The target is an acylphosphatase from the Parcubacteria group, or possibly one domain of it.

Target sequence: MERMFFRVIGLVQGVFFRESARTVAKSLGITGFVRNDADGSVVITAEGNGEALQKLEEWCKKGTEWSRVDRVESRKDTATGEFTGFEIR

Starting binder sequence: MILELADRLLRLVDEAARRSRQFRGQYLYVRRLVRRKANAIRRDPSPENKKSLRESASNVEDFLIDILPRAPRSERPLIRRMHRLVRRIMAA

Co-folded model of the target and the binder:
């Protein structure tokens, strides 16, 4: 089990990014959460296998049909196993 | 109570979609999302399904907040009504 943090930068709030991220994460067996950050970005903390986390990152680079994703910053963290599902915060 | 709020929101979203050419696609997405979550609760009224709708509602709130200043003045009262229902769903 691995853990990743993603910061998604662009026109990404108000465009259903969090809802879509939850749908994708659940389909990949990923746990964690997504939230809006005060700087206008969307941030994700995700735990799962490495292949699933890579697919989630790739999806983040595309976003929703109403978003414009300028960049995705990522960081590997130590997995904790603390999450039972994937939430919107 | 949460299902009654969802049904009221859906009626307002339908009205909004009819009135707004600019945001019609987003309103139709909201309609599908809320309807899907409400139907899941009707089939299984678990705390998890209710929480899922409340979480989806926070995304709808983001959308309504974003579009309010960009919408024609004539459409703003309806957006504010939807926002109030969304906040009630989030609190239910």

Every structure and every effect on binding described here comes from computation, not from experiment.

Trial 1 mutates the binder's glycine 25 to tyrosine, glutamate 55 to glutamine and phenylalanine 63 to leucine. The predicted outcome for engagement of the target is a large loss, with no reliable bound pose. In the starting design, Gly25 in helix 2 only grazes target Trp66. In helix 3, Glu55 forms a salt bridge with target Arg22, lies against Glu87 and Ile88, and hydrogen-bonds to the Ile88 backbone, while Phe63 rests on target Phe16. Losing the charge or the ring could each be costly. The starting design remains the current lead.

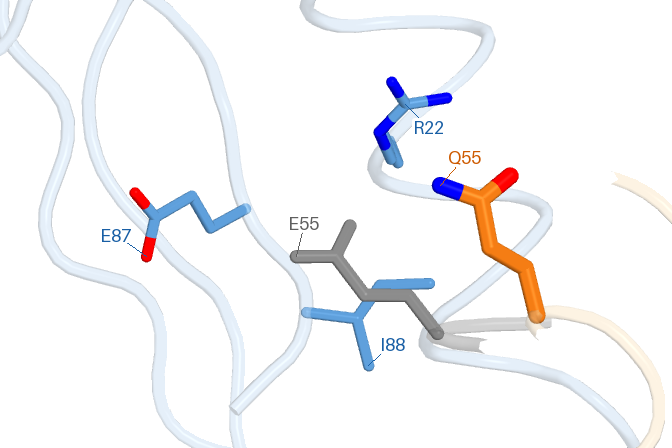
Glutamate 55 to glutamine near target Arg22, Glu87 and Ile88, with the old side chain gray, the new one orange and target residues blue. Throughout, dashed lines are the polar contacts of just the one model drawn; some don't hold up in repeat predictions, and the text doesn't count them.

In trial 2, for asparagine 59 to proline in helix 3, predicted binding is about steady. Asn59 lies against target Arg18 and Glu19 and hydrogen-bonds to the Glu19 backbone, whereas proline contacts Phe16 and Glu19 in a shifted pose. Binder Gln26 and Phe63 now reach target Gly14, but binder Leu33 and Lys37 lose their hold on Glu19. Gains and losses appear to cancel, and the mutation is not kept.

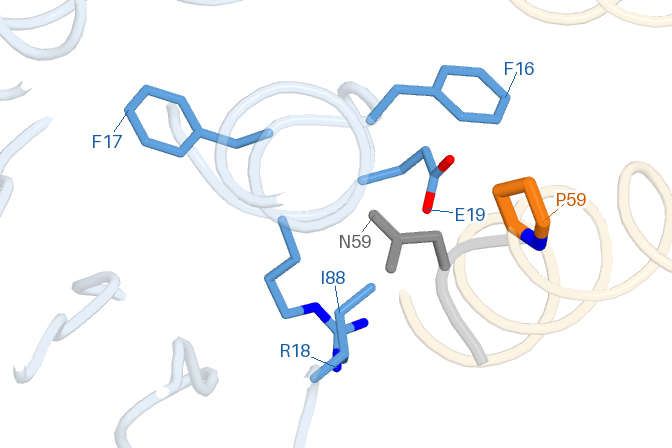
Asparagine 59 to proline, with target Phe16, Arg18, Glu19 and Ile88.

Trial 3 changes tyrosine 29 to phenylalanine in helix 2. Should this be adopted, the target is expected to be held about equally tightly. Both rings sit against target Phe16 and Trp66, and binder Gln26 gains a hydrogen bond to Trp66. The hydroxyl seems dispensable as long as the ring stays. The current lead keeps its tyrosine.

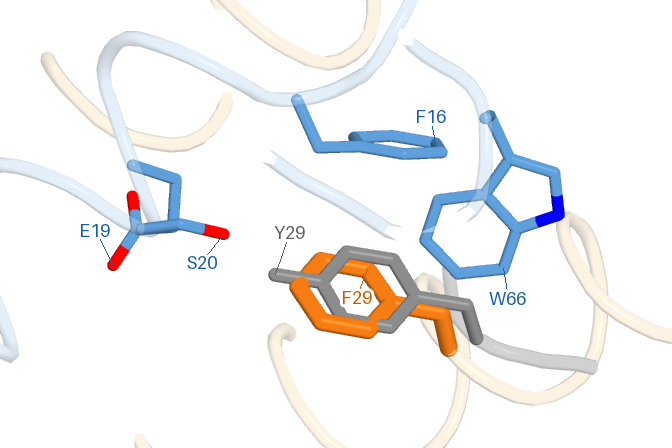
Tyrosine 29 to phenylalanine, with target Phe16 and Trp66.

Bearing glutamate 55 to glutamine, asparagine 59 to glutamine and aspartate 62 to phenylalanine, the binder of trial 4 is predicted to bind much less strongly. No dependable complex emerges. Asp62, in helix 3, ordinarily forms a salt bridge with target Arg18 and a hydrogen bond with Asn36. The variant thus removes the acidic partners of both target Arg18 and Arg22 while lengthening the side chain between them, a plausible reason for the decline.

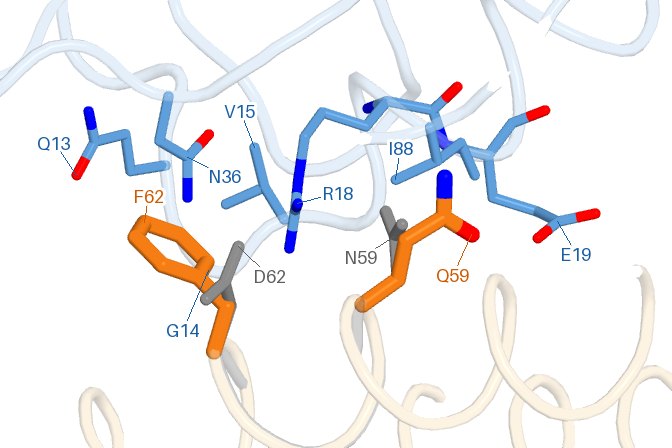
Asparagine 59 to glutamine and aspartate 62 to phenylalanine, laid onto the earlier pose, with target Arg18, Glu19 and Asn36.

Trial 5 combines tyrosine 29 to arginine, asparagine 59 to isoleucine and phenylalanine 63 to leucine. The computed outcome is a severe loss, and the binder's placement is uncertain. The rings that meet target Phe16 from helices 2 and 3 are both gone, and isoleucine cannot make a side-chain hydrogen bond to Glu19. The individual effects cannot be separated.

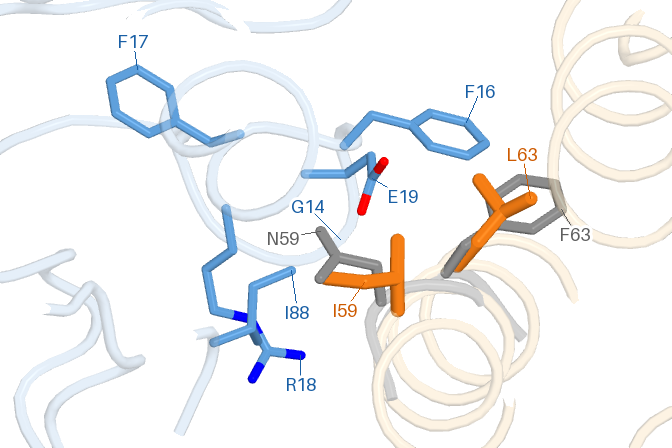
Asparagine 59 to isoleucine and phenylalanine 63 to leucine, with target Phe16, Arg18 and Glu19.

For serine 58 to glutamine in helix 3, the sole mutation of trial 6, modelled binding is far lower. Ser58 hydrogen-bonds to target Arg18 through both its backbone and its side chain, and glutamine retains only the side-chain bond. A longer residue may keep the arginine from approaching the helix, although this modest change in contacts does not fully explain so large a drop.

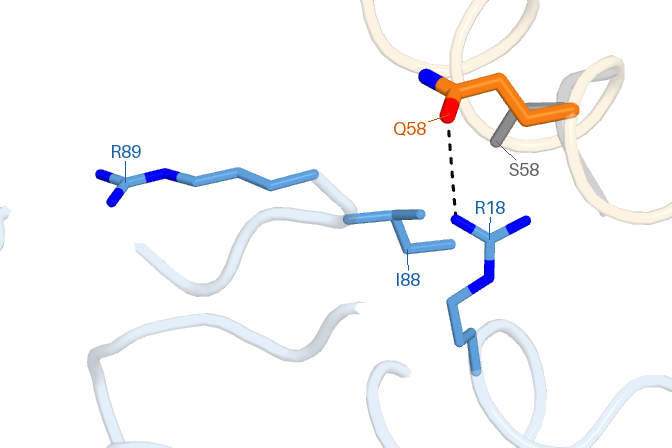
Serine 58 to glutamine, with target Arg18, Ile88 and Arg89.

Trial 7 introduces serine 56 to valine, phenylalanine 63 to leucine and aspartate 66 to asparagine, all in helix 3. With these adopted, the target would be held far more weakly in the prediction, which yields no trustworthy pose. Ser56 hydrogen-bonds to target Glu19 and Arg22, a role that valine cannot fill. Binder Asp66 only brushes target Gly14, so the missing hydroxyl and the smaller residue beside target Phe16 are the likelier causes.

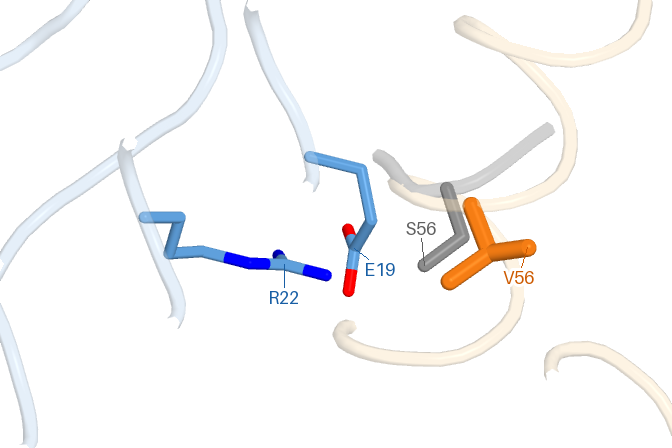
Serine 56 to valine, with target Glu19 and Arg22.

Bearing tyrosine 29 to glutamine alone, the binder of trial 8 is expected to bind much less strongly. It no longer settles into a credible pose. Since phenylalanine is tolerated here, the result suggests that target Phe16 and Trp66 need a broad, nonpolar face to rest against, which a flexible amide does not offer.

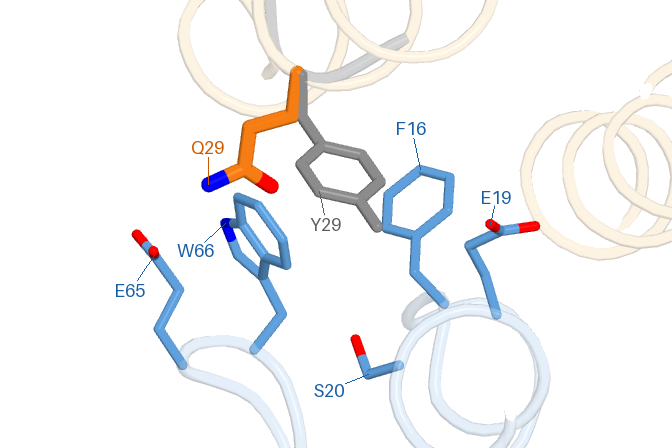
Tyrosine 29 to glutamine, laid onto the earlier pose, with target Phe16 and Trp66.

Trial 9 makes the mutations lysine 37 to methionine, glutamate 55 to aspartate and phenylalanine 63 to alanine. Their predicted outcome is a large loss. Lys37, in helix 2, forms a salt bridge with target Glu19, which methionine scarcely reaches. Asp55 keeps the charge but makes only marginal contact with target Arg22 and Ile88, so length probably matters at this position. Ala63 still meets target Phe16, though with far less surface to offer.

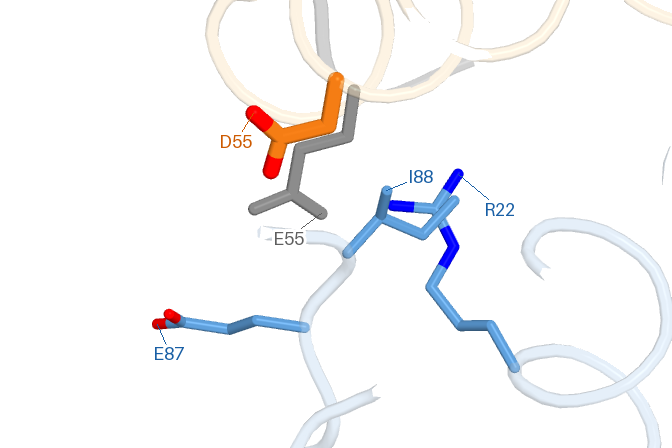
Glutamate 55 to aspartate, with target Arg22, Glu87 and Ile88.

In trial 10, for phenylalanine 63 to asparagine, computed binding is far lower. The binding pose cannot be assigned with confidence. This single mutation places a small polar group where a ring lay against target Phe16, and it suggests that nonpolar cover of that residue from helix 3 is important in its own right.

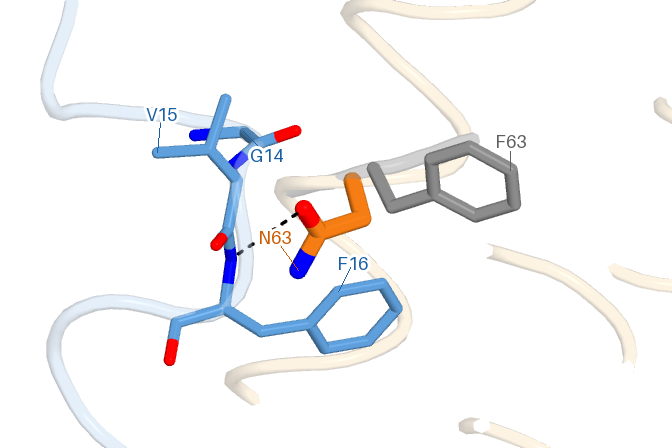
Phenylalanine 63 to asparagine, with target Gly14, Val15 and Phe16.

Trial 11 joins lysine 37 to arginine, glutamate 55 to glycine and phenylalanine 63 to leucine. Should these be adopted, the target is predicted to be held much more weakly, in no well-defined orientation. Arginine preserves the charge that pairs with target Glu19, but glycine removes the side chain spanning target Arg22, Glu87 and Ile88 and may loosen helix 3. Leucine 63 again appears only alongside other mutations, so its own cost is unknown.

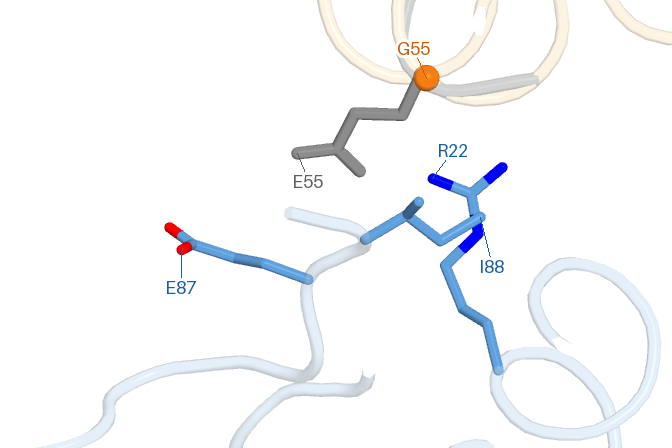
Glutamate 55 to glycine, laid onto the earlier pose, with target Arg22, Glu87 and Ile88.

Bearing tyrosine 29 to lysine, asparagine 59 to valine and aspartate 62 to leucine, the binder of trial 12 is modelled as binding far less strongly. No convincing complex forms. Lysine lacks the ring that meets target Phe16 and Trp66, while valine and leucine cannot reproduce the polar links to target Glu19, Arg18 and Asn36. Any of these could contribute.

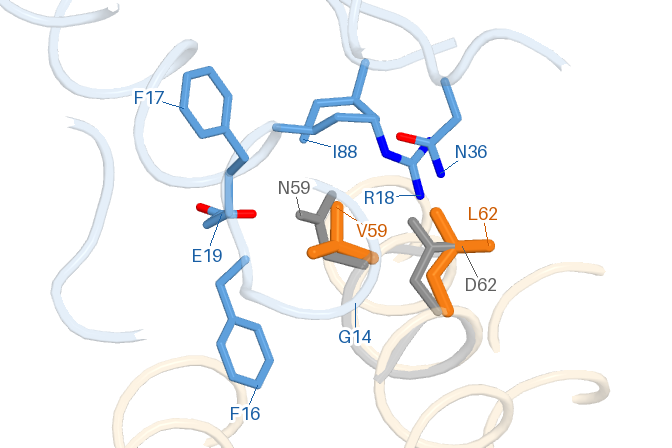
Asparagine 59 to valine and aspartate 62 to leucine, laid onto the earlier pose, with target Arg18, Glu19 and Asn36.

Trial 13 changes serine 58 to glycine, aspartate 62 to glutamate and aspartate 66 to histidine. The expected outcome for engagement of the target is a large loss. Glu62 keeps the links to target Arg18 and Asn36, and both it and His66 gain contact with target Gly14. However, Gly58 all but loses Arg18, and contacts fall away between binder Gln26 and target Phe16, binder Ser52 and target Arg22, and binder Glu55 and target Ile88. The gains at Gly14 apparently do not compensate.

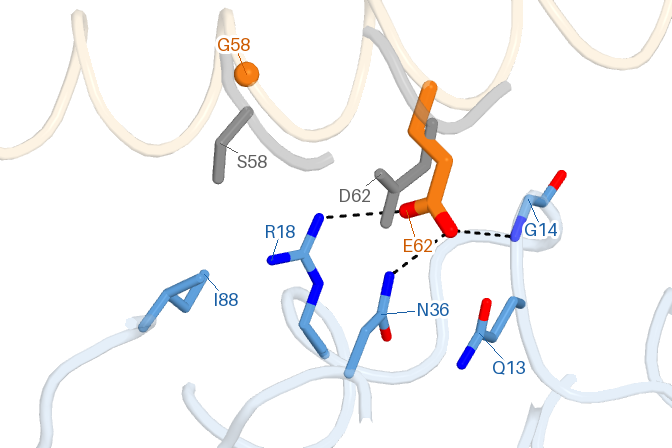
Aspartate 62 to glutamate and serine 58 to glycine, with target Gly14, Arg18 and Asn36.

For serine 52 to aspartate in helix 3, tested in trial 14, predicted binding is higher. Ser52 hydrogen-bonds to target Arg22 through its backbone. Aspartate keeps that bond and adds a salt bridge to the same arginine, which already pairs with binder Glu55. The benefit probably comes from adding a complementary charge without giving up an existing contact. This variant becomes the current lead.

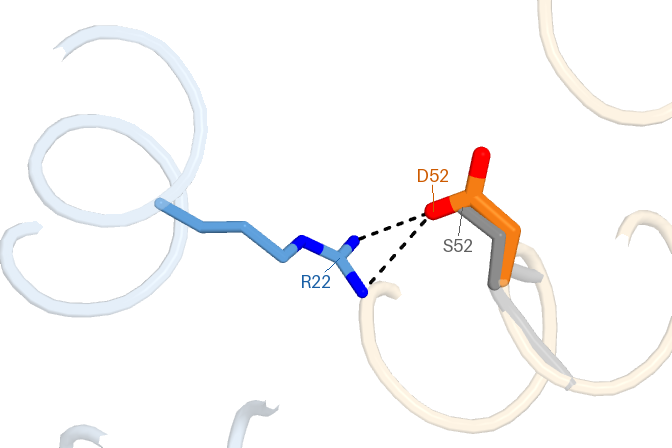
Serine 52 to aspartate, with target Arg22.

Trial 15 returns to asparagine 59 to proline, now in the presence of Asp52. Should it be adopted, the target is expected to be held far more weakly. Asn59 lies against target Arg18 and Glu19 and hydrogen-bonds to their backbone, whereas proline touches only Glu19. Binder Leu33 and Lys37 lose Glu19, and binder Lys51 loses its salt bridge to target Glu87. The contrast with trial 2 suggests that proline's effect depends on the surrounding sequence. The current lead is unchanged.

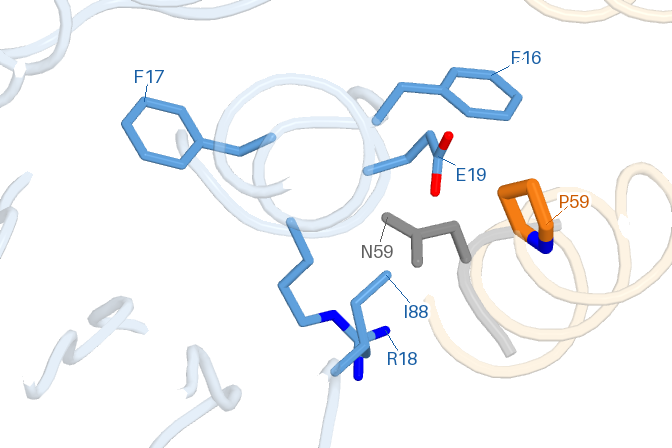
Asparagine 59 to proline, with target Phe16, Arg18, Glu19 and Ile88.

Bearing glutamate 55 to proline, serine 56 to methionine and aspartate 62 to arginine, the binder of trial 16 is predicted to bind much less strongly. Its position on the target is unresolved. The mutations at 55 and 56 remove polar partners of target Arg22 and Glu19, and proline may distort the helix. Arg62 would also put a positive charge opposite target Arg18, turning attraction into likely repulsion.

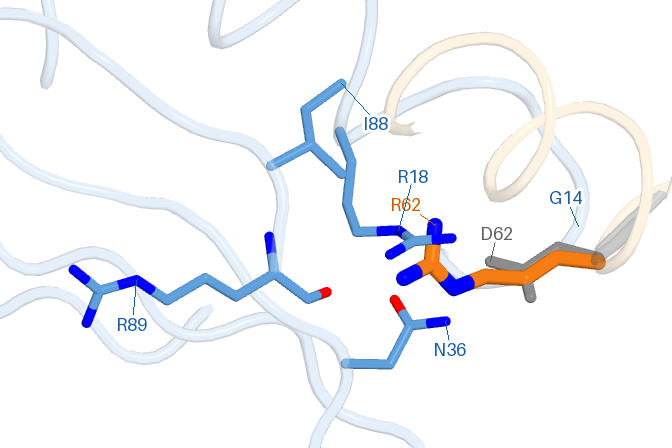
Aspartate 62 to arginine, laid onto the earlier pose, with target Arg18 and Asn36.

Trial 17 combines leucine 33 to glutamate, aspartate 62 to serine and phenylalanine 63 to tryptophan. The computed outcome is a loss, though a less severe one. The pose shifts, and Glu33 in helix 2 loses the leucine's contact with target Glu19, perhaps through charge repulsion. Ser62 trades target Arg18 and Asn36 for Glu19, leaving binder Asp66 to pair with Arg18. Trp63 stays on target Phe16 and adds hydrogen bonds to Gly14 and Glu19, but the salt bridges of binder Lys37 and Lys51 disappear.

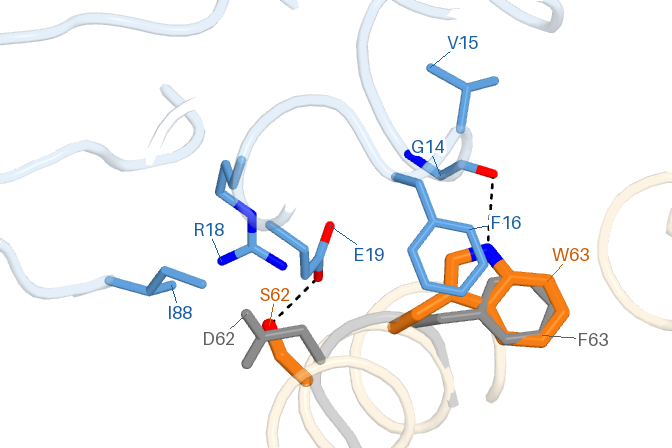
Aspartate 62 to serine and phenylalanine 63 to tryptophan, with the old binder laid onto the new pose beside target Gly14, Phe16, Arg18 and Glu19.

In trial 18, for aspartate 62 to tryptophan, modelled binding is far lower. No reliable pose is found. A bulky, uncharged ring cannot replace the salt bridge to target Arg18 and may crowd Asn36. Because the mutation is made alone, it gives the most direct evidence that this site suits a compact acidic residue.

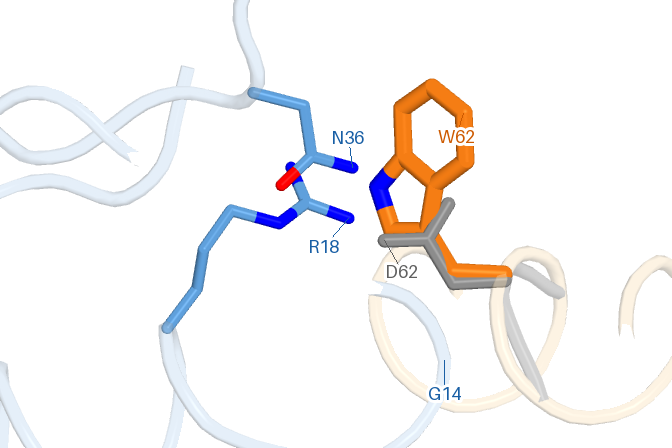
Aspartate 62 to tryptophan, laid onto the earlier pose, with target Gly14, Arg18 and Asn36.

Trial 19 brings together alanine 17 to leucine in helix 1, leucine 28 to glutamate in helix 2, and asparagine 59 to proline. With these adopted, the target is predicted to be held far more tightly. Pro59 gives up the asparagine's hydrogen bonds but nestles among target Phe16, Arg18, Glu19 and Ile88, and the contacts of binder Leu33, Lys37 and Lys51 survive. Positions 17 and 28 make no lasting target contact before or after. Since proline without them fares poorly in trial 15, one or both may help the binder accommodate it, although the contacts do not show how. All three mutations are kept.

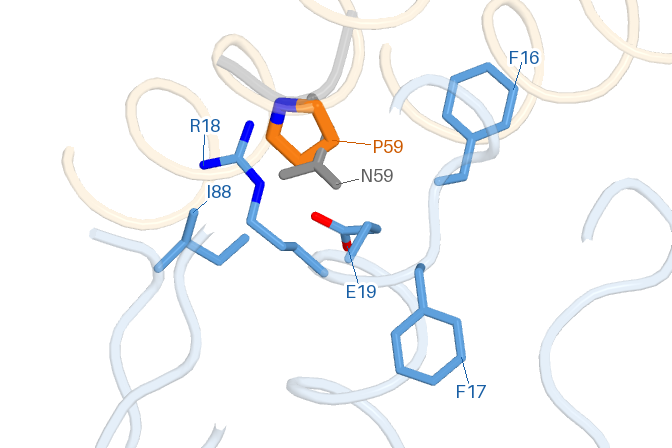
Asparagine 59 to proline, with target Phe16, Arg18, Glu19 and Ile88.

The best design overall is that of trial 19, which carries Leu17, Glu28, Asp52 and Pro59. Its interface is modelled with confidence, and its predicted binding far exceeds that of the starting design.

Final binder sequence: MILELADRLLRLVDEALRRSRQFRGQYEYVRRLVRRKANAIRRDPSPENKKDLRESASPVEDFLIDILPRAPRSERPLIRRMHRLVRRIMAA

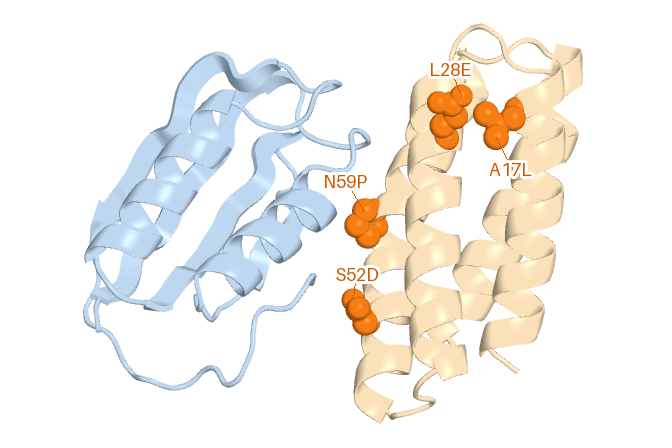
The final complex, with the target pale blue, the binder pale orange and the side chains that differ from the start as orange spheres.

For this target, the predictions favor a binder that covers an aromatic patch and matches the charges next to it. Target Phe16 is enclosed by binder Gln26, Tyr29, Val30 and Phe63, with Gln26 and Tyr29 also meeting target Trp66. Position 29 accepts tyrosine or phenylalanine, and position 63 is best left as phenylalanine. Polar replacements at either are disfavored.

The target's arginines call for acidic partners: Asp52 and a full-length Glu55 for Arg22, and Asp62 for Arg18. Serines at 56 and 58 supply short hydrogen-bonding groups, while binder Lys37 and Lys51 pair with target Glu19 and Glu87, and Leu33 lies against Glu19. The predictions argue against bulk at 62, lengthening Ser58 to glutamine, and removing the charge or reach of Glu55, though that last inference rests on combined mutations. Proline at 59 is favored only in the company of Leu17 and Glu28, and should not be assumed to help alone.